Scientist: The target is a transcriptional regulator of the ArsR family, and the binder is a nanobody.

Target sequence: MDRDVAAELHELHARVCKAIADPKRLLIINELRDGELSVGDLSEALAISHSNASQHLAVLRDRGMVTTRRVGTTVYYSLRSTKIVQAVDLLREFLADDLAERGRLGDVIAG

Starting nanobody: ELQLVESGGGLVQAGGSLTVSCAASGRTLLIDAMGWSRQAPGKERELVAGIRLYGRPYYADSVKGRFTISRDNAKNTLYLQMNSLKPEDTAMYYCAATFYGTLERLNSGNFDYWGQGTQVTVSG

Computed backbone of the complex, before any changes:
């Protein structure tokens, strides 16, 4: 394979990593794990305004993370691939394991 | 993975109060949502109350104003404070949790991990 790994990782950073580098966009990706949701559904799930939800969805759509389906006047969003939510799940596991290890060290010191 | 152990069930007079507890152990830092469901004999299990790390707690209409769900993350413990108990509240109460919570899963009582339950019996 003659691909330039550095160029590939730069593209990953510019398109994908920056799209998910926001807490609300991570929560949107999580909410979409089981299927499509409207802007109103996501507004309710995250307890944010329609405007704020729509703004984040536009970023995810523009970066290719979600796709849309129109039913009447309602637009539904879904993950284009479950690989994104799977990646988020792995990052969550990493963080949880790291915090659990620090908790064990704290318990040893305290005891 | 994750273990949930309920306690605090028992026999109580109608109009009385009771708190049930659920101790979580294992990979507790991955817990996104927790809840209480109950099942009376001959009836289907129903979601009573649920709580996520964000957003509002959920309560079934039949318990609103009487039951309070709360979570102590430091102790990895979920609570259900039950006041003004009625004979209709008699049921096995199950603690439940999920790592991958959504509002839809919370509202539908769709959880991945379940405890063995604690019996609450309301007489009179």

Where do they meet?

Colleague: On a mostly helical, acid-rich surface, spanning target Leu27 to Ala47 and Asp89 to Ala100. Numbering is sequential along each chain, not by an antibody scheme. Every structure and binding outcome here is computed; none is measured.

Scientist: What does asparagine in place of Asp32 do in the binder's CDR1?

Colleague: Asp32 only grazes target Asn30 and Arg92. The swap is predicted to destabilize the complex greatly, leaving no reliable pose. The lost charge may matter, though such faint contacts hardly explain it.

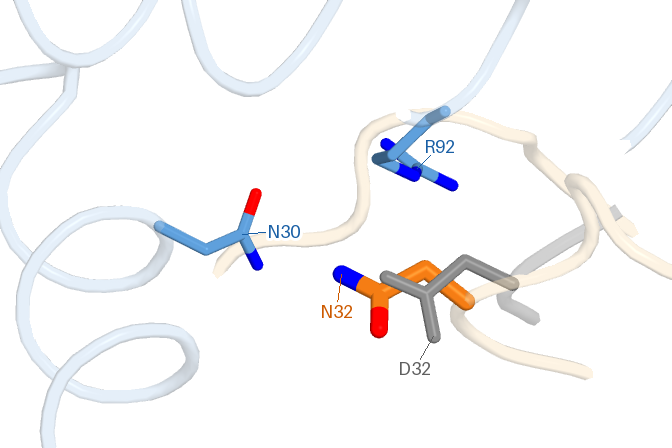
Asparagine in place of Asp32 near target Asn30 and Arg92, with the old side chain gray, the new one orange and target residues blue. Dashes in these pictures mark polar contacts in a single prediction; the text goes by what most predictions agree on, which may be fewer bonds.

Scientist: And tyrosine in place of Leu30, with asparagine in place of Tyr100?

Colleague: Leu30, in CDR1, rests against target Glu93 and Ala96; Tyr100, in CDR3, against target Arg33 and Asp89. Computed binding goes down sharply, and the nanobody's placement becomes uncertain. Added bulk at one position or the missing ring at the other could be responsible.

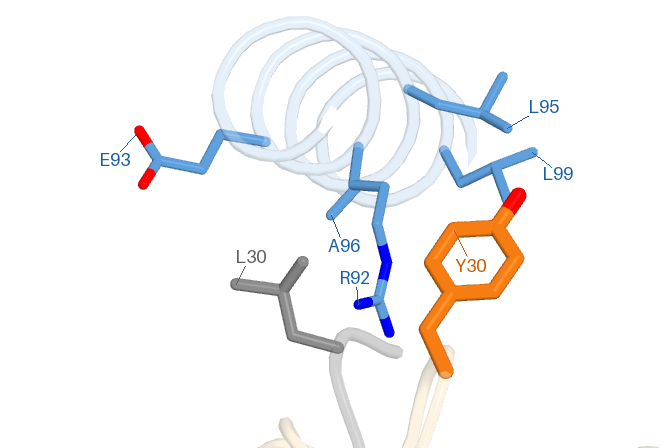
Tyrosine in place of Leu30, with target Glu93, Ala96 and their neighbors.

Scientist: What about arginine in place of Glu104?

Colleague: This CDR3 glutamate has no lasting contact with the target. The variant ranks far lower, without a dependable pose. Positive charge might seem suited to an acidic site, and the contacts don't explain the drop.

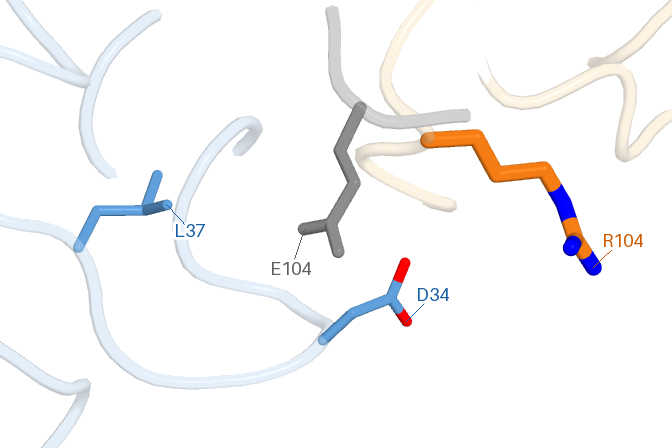
Arginine in place of Glu104, overlaid on the earlier pose near target Asp34 and Leu37.

Scientist: Suppose CDR3 has glutamine in place of Tyr100 and asparagine in place of Leu103?

Colleague: Tyr100 lies against target Arg33 and Asp89. Leu103 leans on target Glu44 and Ala45, and its backbone hydrogen-bonds to target Glu31. Computed binding goes far down, and no clear arrangement emerges. Two polar amides probably replace ring and aliphatic packing poorly, though their effects can't be separated.

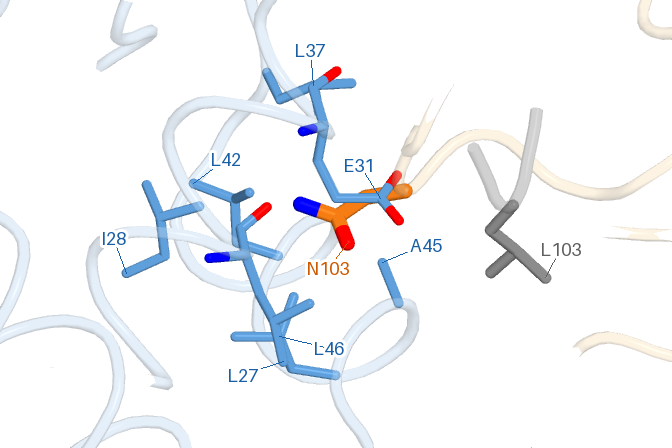
Asparagine in place of Leu103, overlaid on the earlier pose among target residues including Glu31, Leu42 and Ala45.

Scientist: How does arginine in place of Gly101 fare?

Colleague: The backbone of this CDR3 glycine hydrogen-bonds to target Asn30. The swap is predicted to destabilize the complex severely, with no trustworthy pose. There may be no room for a long side chain, or the loop may need glycine's backbone freedom.

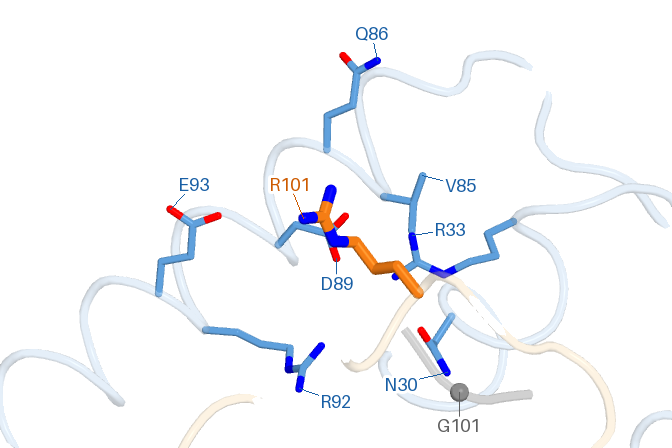
Arginine in place of Gly101, overlaid on the earlier pose near target Asn30, Arg33, Asp89 and Arg92.

Scientist: What about asparagine in place of Asp32, together with leucine in place of Tyr58?

Colleague: Asp32 brushes target Asn30 and Arg92, while Tyr58, in CDR2, makes no regular contact. This variant ranks higher and becomes the incumbent, so both swaps carry forward. Asn32 keeps the same faint contacts, and Leu58 gains none. Since the asparagine alone ranks far lower, the leucine appears to make the difference, for reasons the contacts don't reveal.

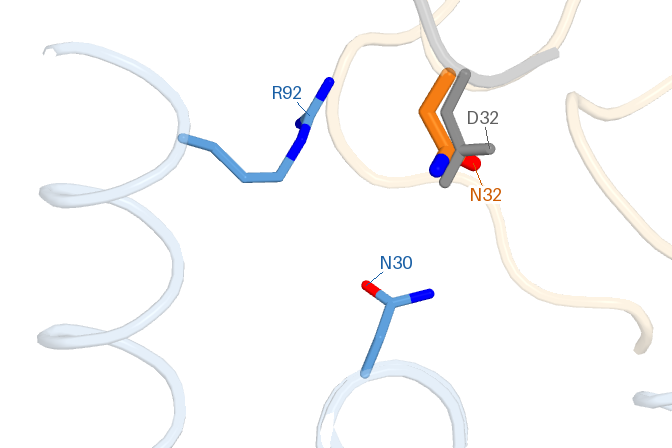
Asparagine in place of Asp32, beside target Asn30 and Arg92.

Scientist: On that background, what does arginine in place of Glu104 do?

Colleague: Here Glu104 just reaches target Leu37. Computed binding goes down steeply. The arginine hydrogen-bonds to the backbones of target Glu31, Gly35 and Glu36 and nestles against Asp34, Gly35 and Leu37, and hydrogen bonds appear elsewhere too. But binder Arg52 loses its bonds to target Glu31 and Ala45, and binder Leu29 leaves target Ala100. Those losses may outweigh the gains.

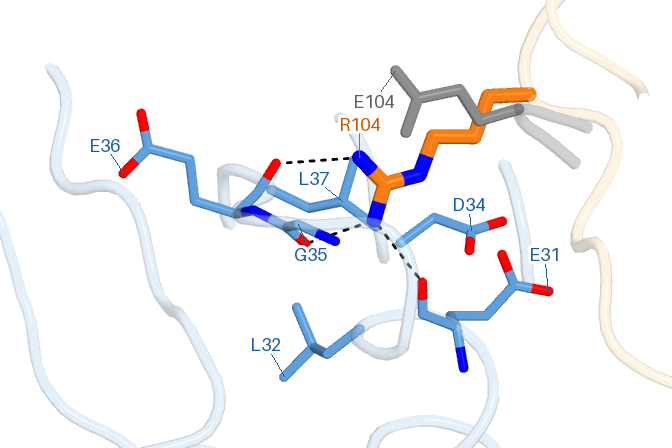
Arginine in place of Glu104, with target Glu31, Asp34, Gly35, Glu36 and Leu37.

Scientist: And proline in place of Arg105?

Colleague: Arg105, in CDR3, forms a salt bridge with target Asp34, while sitting near the like charge of target Arg33. The variant ranks much lower. Proline holds no steady contact. Binder Arg52 and Leu103 pick up target Asp34, and binder Asn32 bonds to target Asn30, but the binder's Leu29, Arg52 and Tyr100 lose target Ala100, Ala45 and Arg33, respectively. Proline likely reshapes the loop besides removing the bridge.

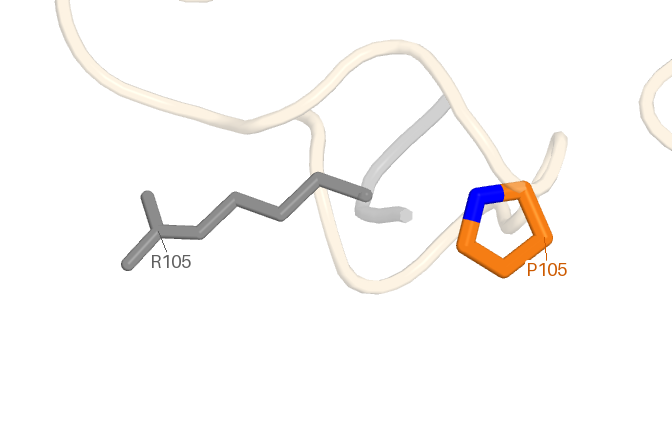
Proline in place of Arg105, with the old binder overlaid on the new pose.

Scientist: What happens with alanine in place of Arg52?

Colleague: From CDR2, Arg52 makes a salt bridge to target Glu31 and a hydrogen bond to the backbone of target Ala45. The swap is predicted to destabilize the complex greatly, and the pose becomes uncertain. A methyl group can make neither bond, which is the likely cause.

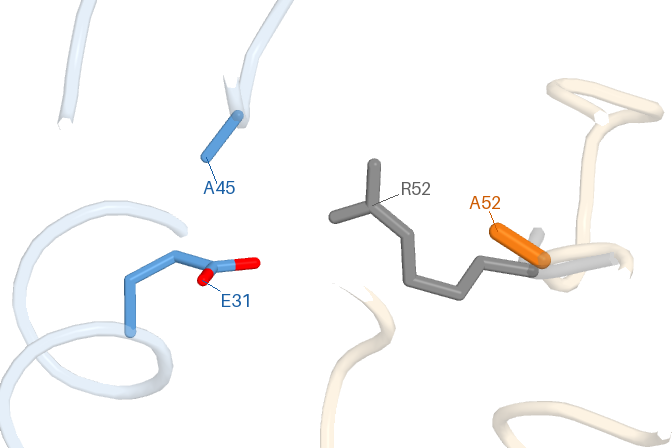
Alanine in place of Arg52, overlaid on the earlier pose beside target Glu31 and Ala45.

Scientist: How about arginine in place of Leu29, plus lysine in place of Arg105?

Colleague: Leu29, in CDR1, covers target Ala96, Leu99 and Ala100, and Arg105 pairs with target Asp34. Computed binding goes down heavily, with no settled placement. A charge on that nonpolar patch is plausibly costly, but the lysine could contribute too.

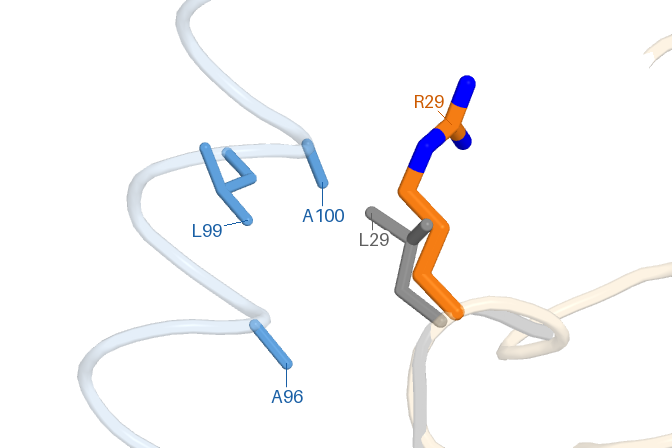
Arginine in place of Leu29, overlaid on the earlier pose by target Ala96, Leu99 and Ala100.

Scientist: What of tyrosine in place of Phe99, with arginine in place of Thr102?

Colleague: Both are in CDR3. The Phe99 backbone hydrogen-bonds to target Arg92, and Thr102 fits against target Glu31 and Arg33. The variant ranks far lower and yields no credible pose. Arginine might crowd the site or repel target Arg33, or the added hydroxyl might disturb the loop.

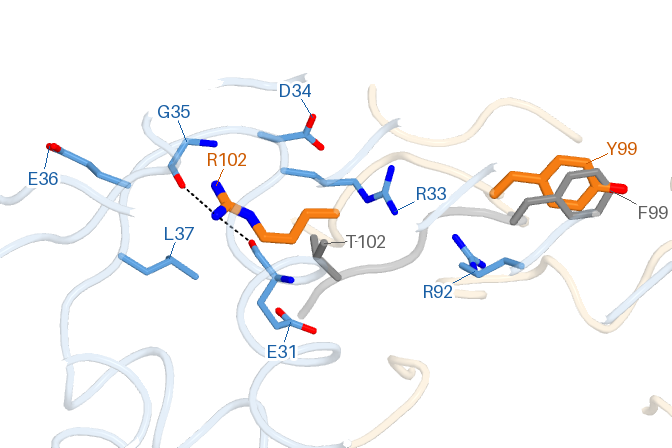
Arginine in place of Thr102 and tyrosine in place of Phe99, with target residues including Glu31, Arg33 and Arg92.

Scientist: And tyrosine in place of Leu29, with asparagine in place of Glu104?

Colleague: Leu29 sits on target Ala96, Leu99 and Ala100, while Glu104 skims target Leu37. Together the swaps are predicted to destabilize the complex badly, leaving its geometry unresolved. The patch may prefer a compact hydrophobe, or the glutamate may help shape CDR3.

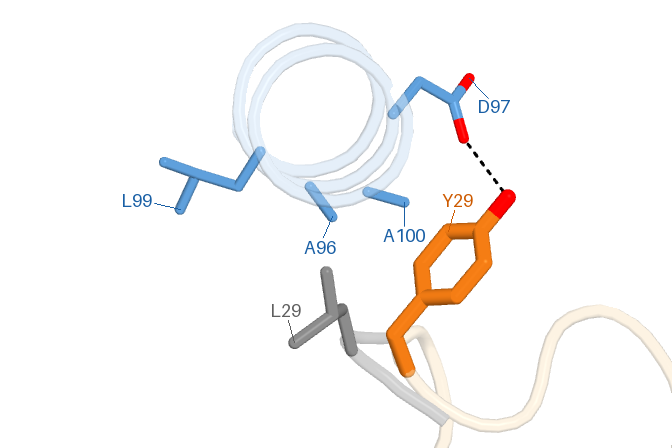
Tyrosine in place of Leu29, near target Ala96, Asp97, Leu99 and Ala100.

Scientist: What if tyrosine in place of Phe99 comes with leucine in place of Gly109?

Colleague: Phe99 has its backbone bond to target Arg92; Gly109, also in CDR3, has no consistent partner. Computed binding goes far down, without a reliable pose. Either swap could alter the loop's fold. Tyrosine at this position is never tested alone, so its share is unknown.

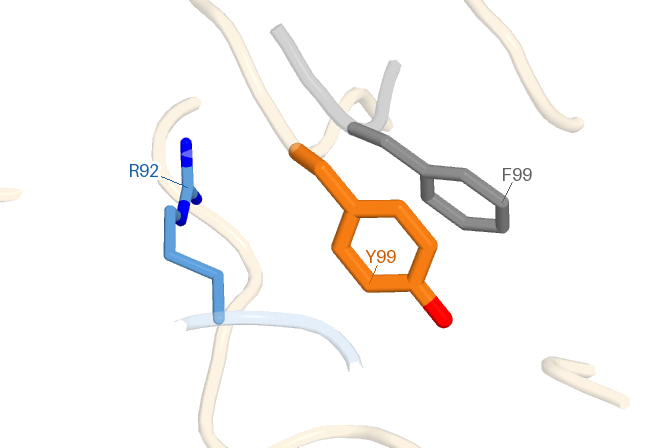
Tyrosine in place of Phe99, beside target Arg92.

Scientist: How does serine in place of Arg52 compare with the incumbent?

Colleague: That arginine links target Glu31 and Ala45. The variant ranks much lower and cannot be placed with confidence. Serine is polar but, like alanine, short and uncharged, suggesting that this position needs reach, positive charge or both.

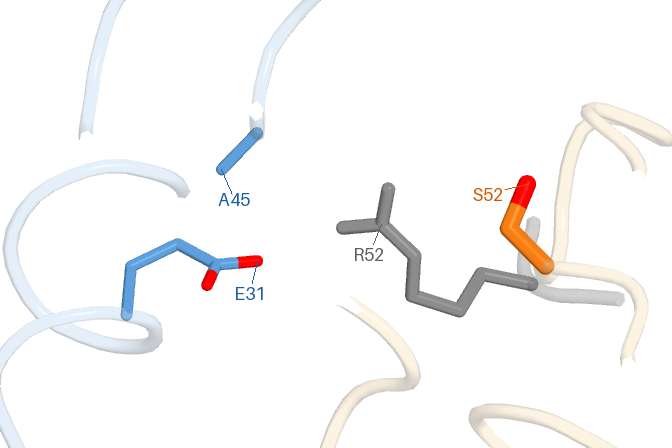
Serine in place of Arg52, overlaid on the earlier pose near target Glu31 and Ala45.

Scientist: And lysine in place of Arg105, by itself?

Colleague: Arg105 bridges to target Asp34, close to target Arg33. Computed binding goes down sharply, and no firm pose remains. Lysine keeps the charge, so this result and the proline one suggest that arginine's length or its flat, hydrogen-bonding guanidinium group matters.

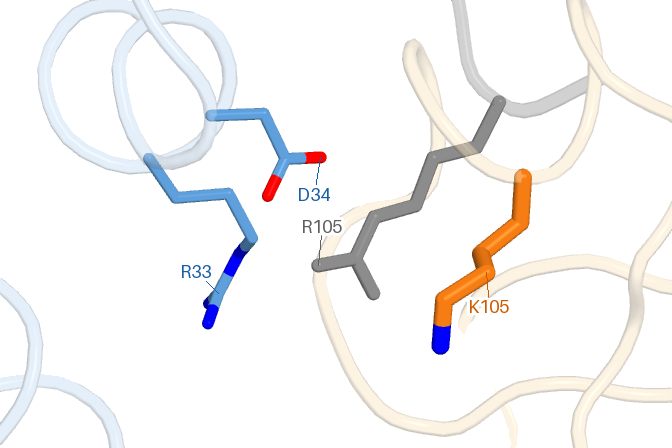
Lysine in place of Arg105, overlaid on the earlier pose beside target Arg33 and Asp34.

Scientist: What does lysine in place of Asn110 do?

Colleague: Asn110, in CDR3, has no stable contact with the target. The swap is predicted to stabilize the complex greatly and is kept. Lysine makes no steady contact either, although binder Thr102 now also presses against target Asn30. Long-range attraction to the acidic surface or a better-set loop might help, but the contacts alone don't explain so large a gain.

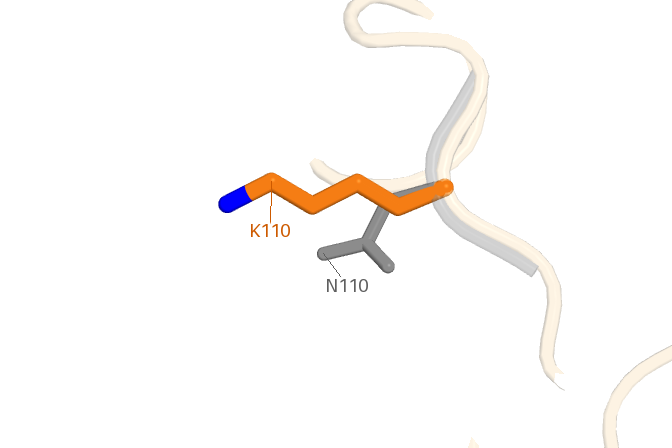
Lysine in place of Asn110, with no target residue close enough to draw.

Scientist: Which design ranks highest overall?

Colleague: That one, with asparagine in place of Asp32, leucine in place of Tyr58 and lysine in place of Asn110. It ranks far higher than the start, and its interface is predicted with confidence.

Its sequence: ELQLVESGGGLVQAGGSLTVSCAASGRTLLINAMGWSRQAPGKERELVAGIRLYGRPLYADSVKGRFTISRDNAKNTLYLQMNSLKPEDTAMYYCAATFYGTLERLNSGKFDYWGQGTQVTVSG

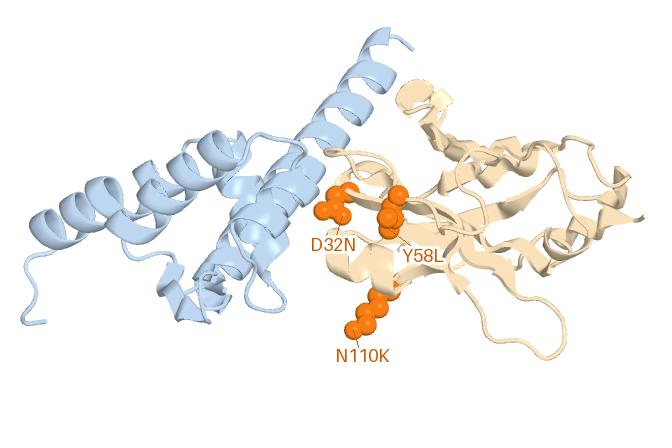
The final complex, with the target pale blue, the binder pale orange and side chains that differ from the start as orange spheres.

Scientist: So what does this target want from a binder?

Colleague: The predictions favor arginines facing its acids: binder Arg52 at target Glu31, and binder Arg105 at target Asp34. Binder Arg27 also pairs with target Glu93 and Asp97, though no variant tests it.

For packing, they favor the binder's Leu29 and Leu30 on the helix around target Ala96, its Tyr100 ring against target Arg33 and Asp89, and its Leu103 on target Glu44 and Ala45. Binder Tyr54, also untested, lies on target Leu27 and Leu46 and hydrogen-bonds to target Asn30 and Glu31. CDR3 keeps small residues at Gly101 and Thr102, and makes backbone hydrogen bonds through Phe99, Gly101 and Leu103. Several of these preferences rest only on paired swaps.

They disfavor shortening binder Arg52, replacing Arg105 even with lysine, and putting arginine at binder position 101 or 104, so positive charge helps only in particular places. The computed gains come from leaving the main contacts intact and changing residues outside them, with leucine at binder position 58, alongside Asn32, and lysine at 110.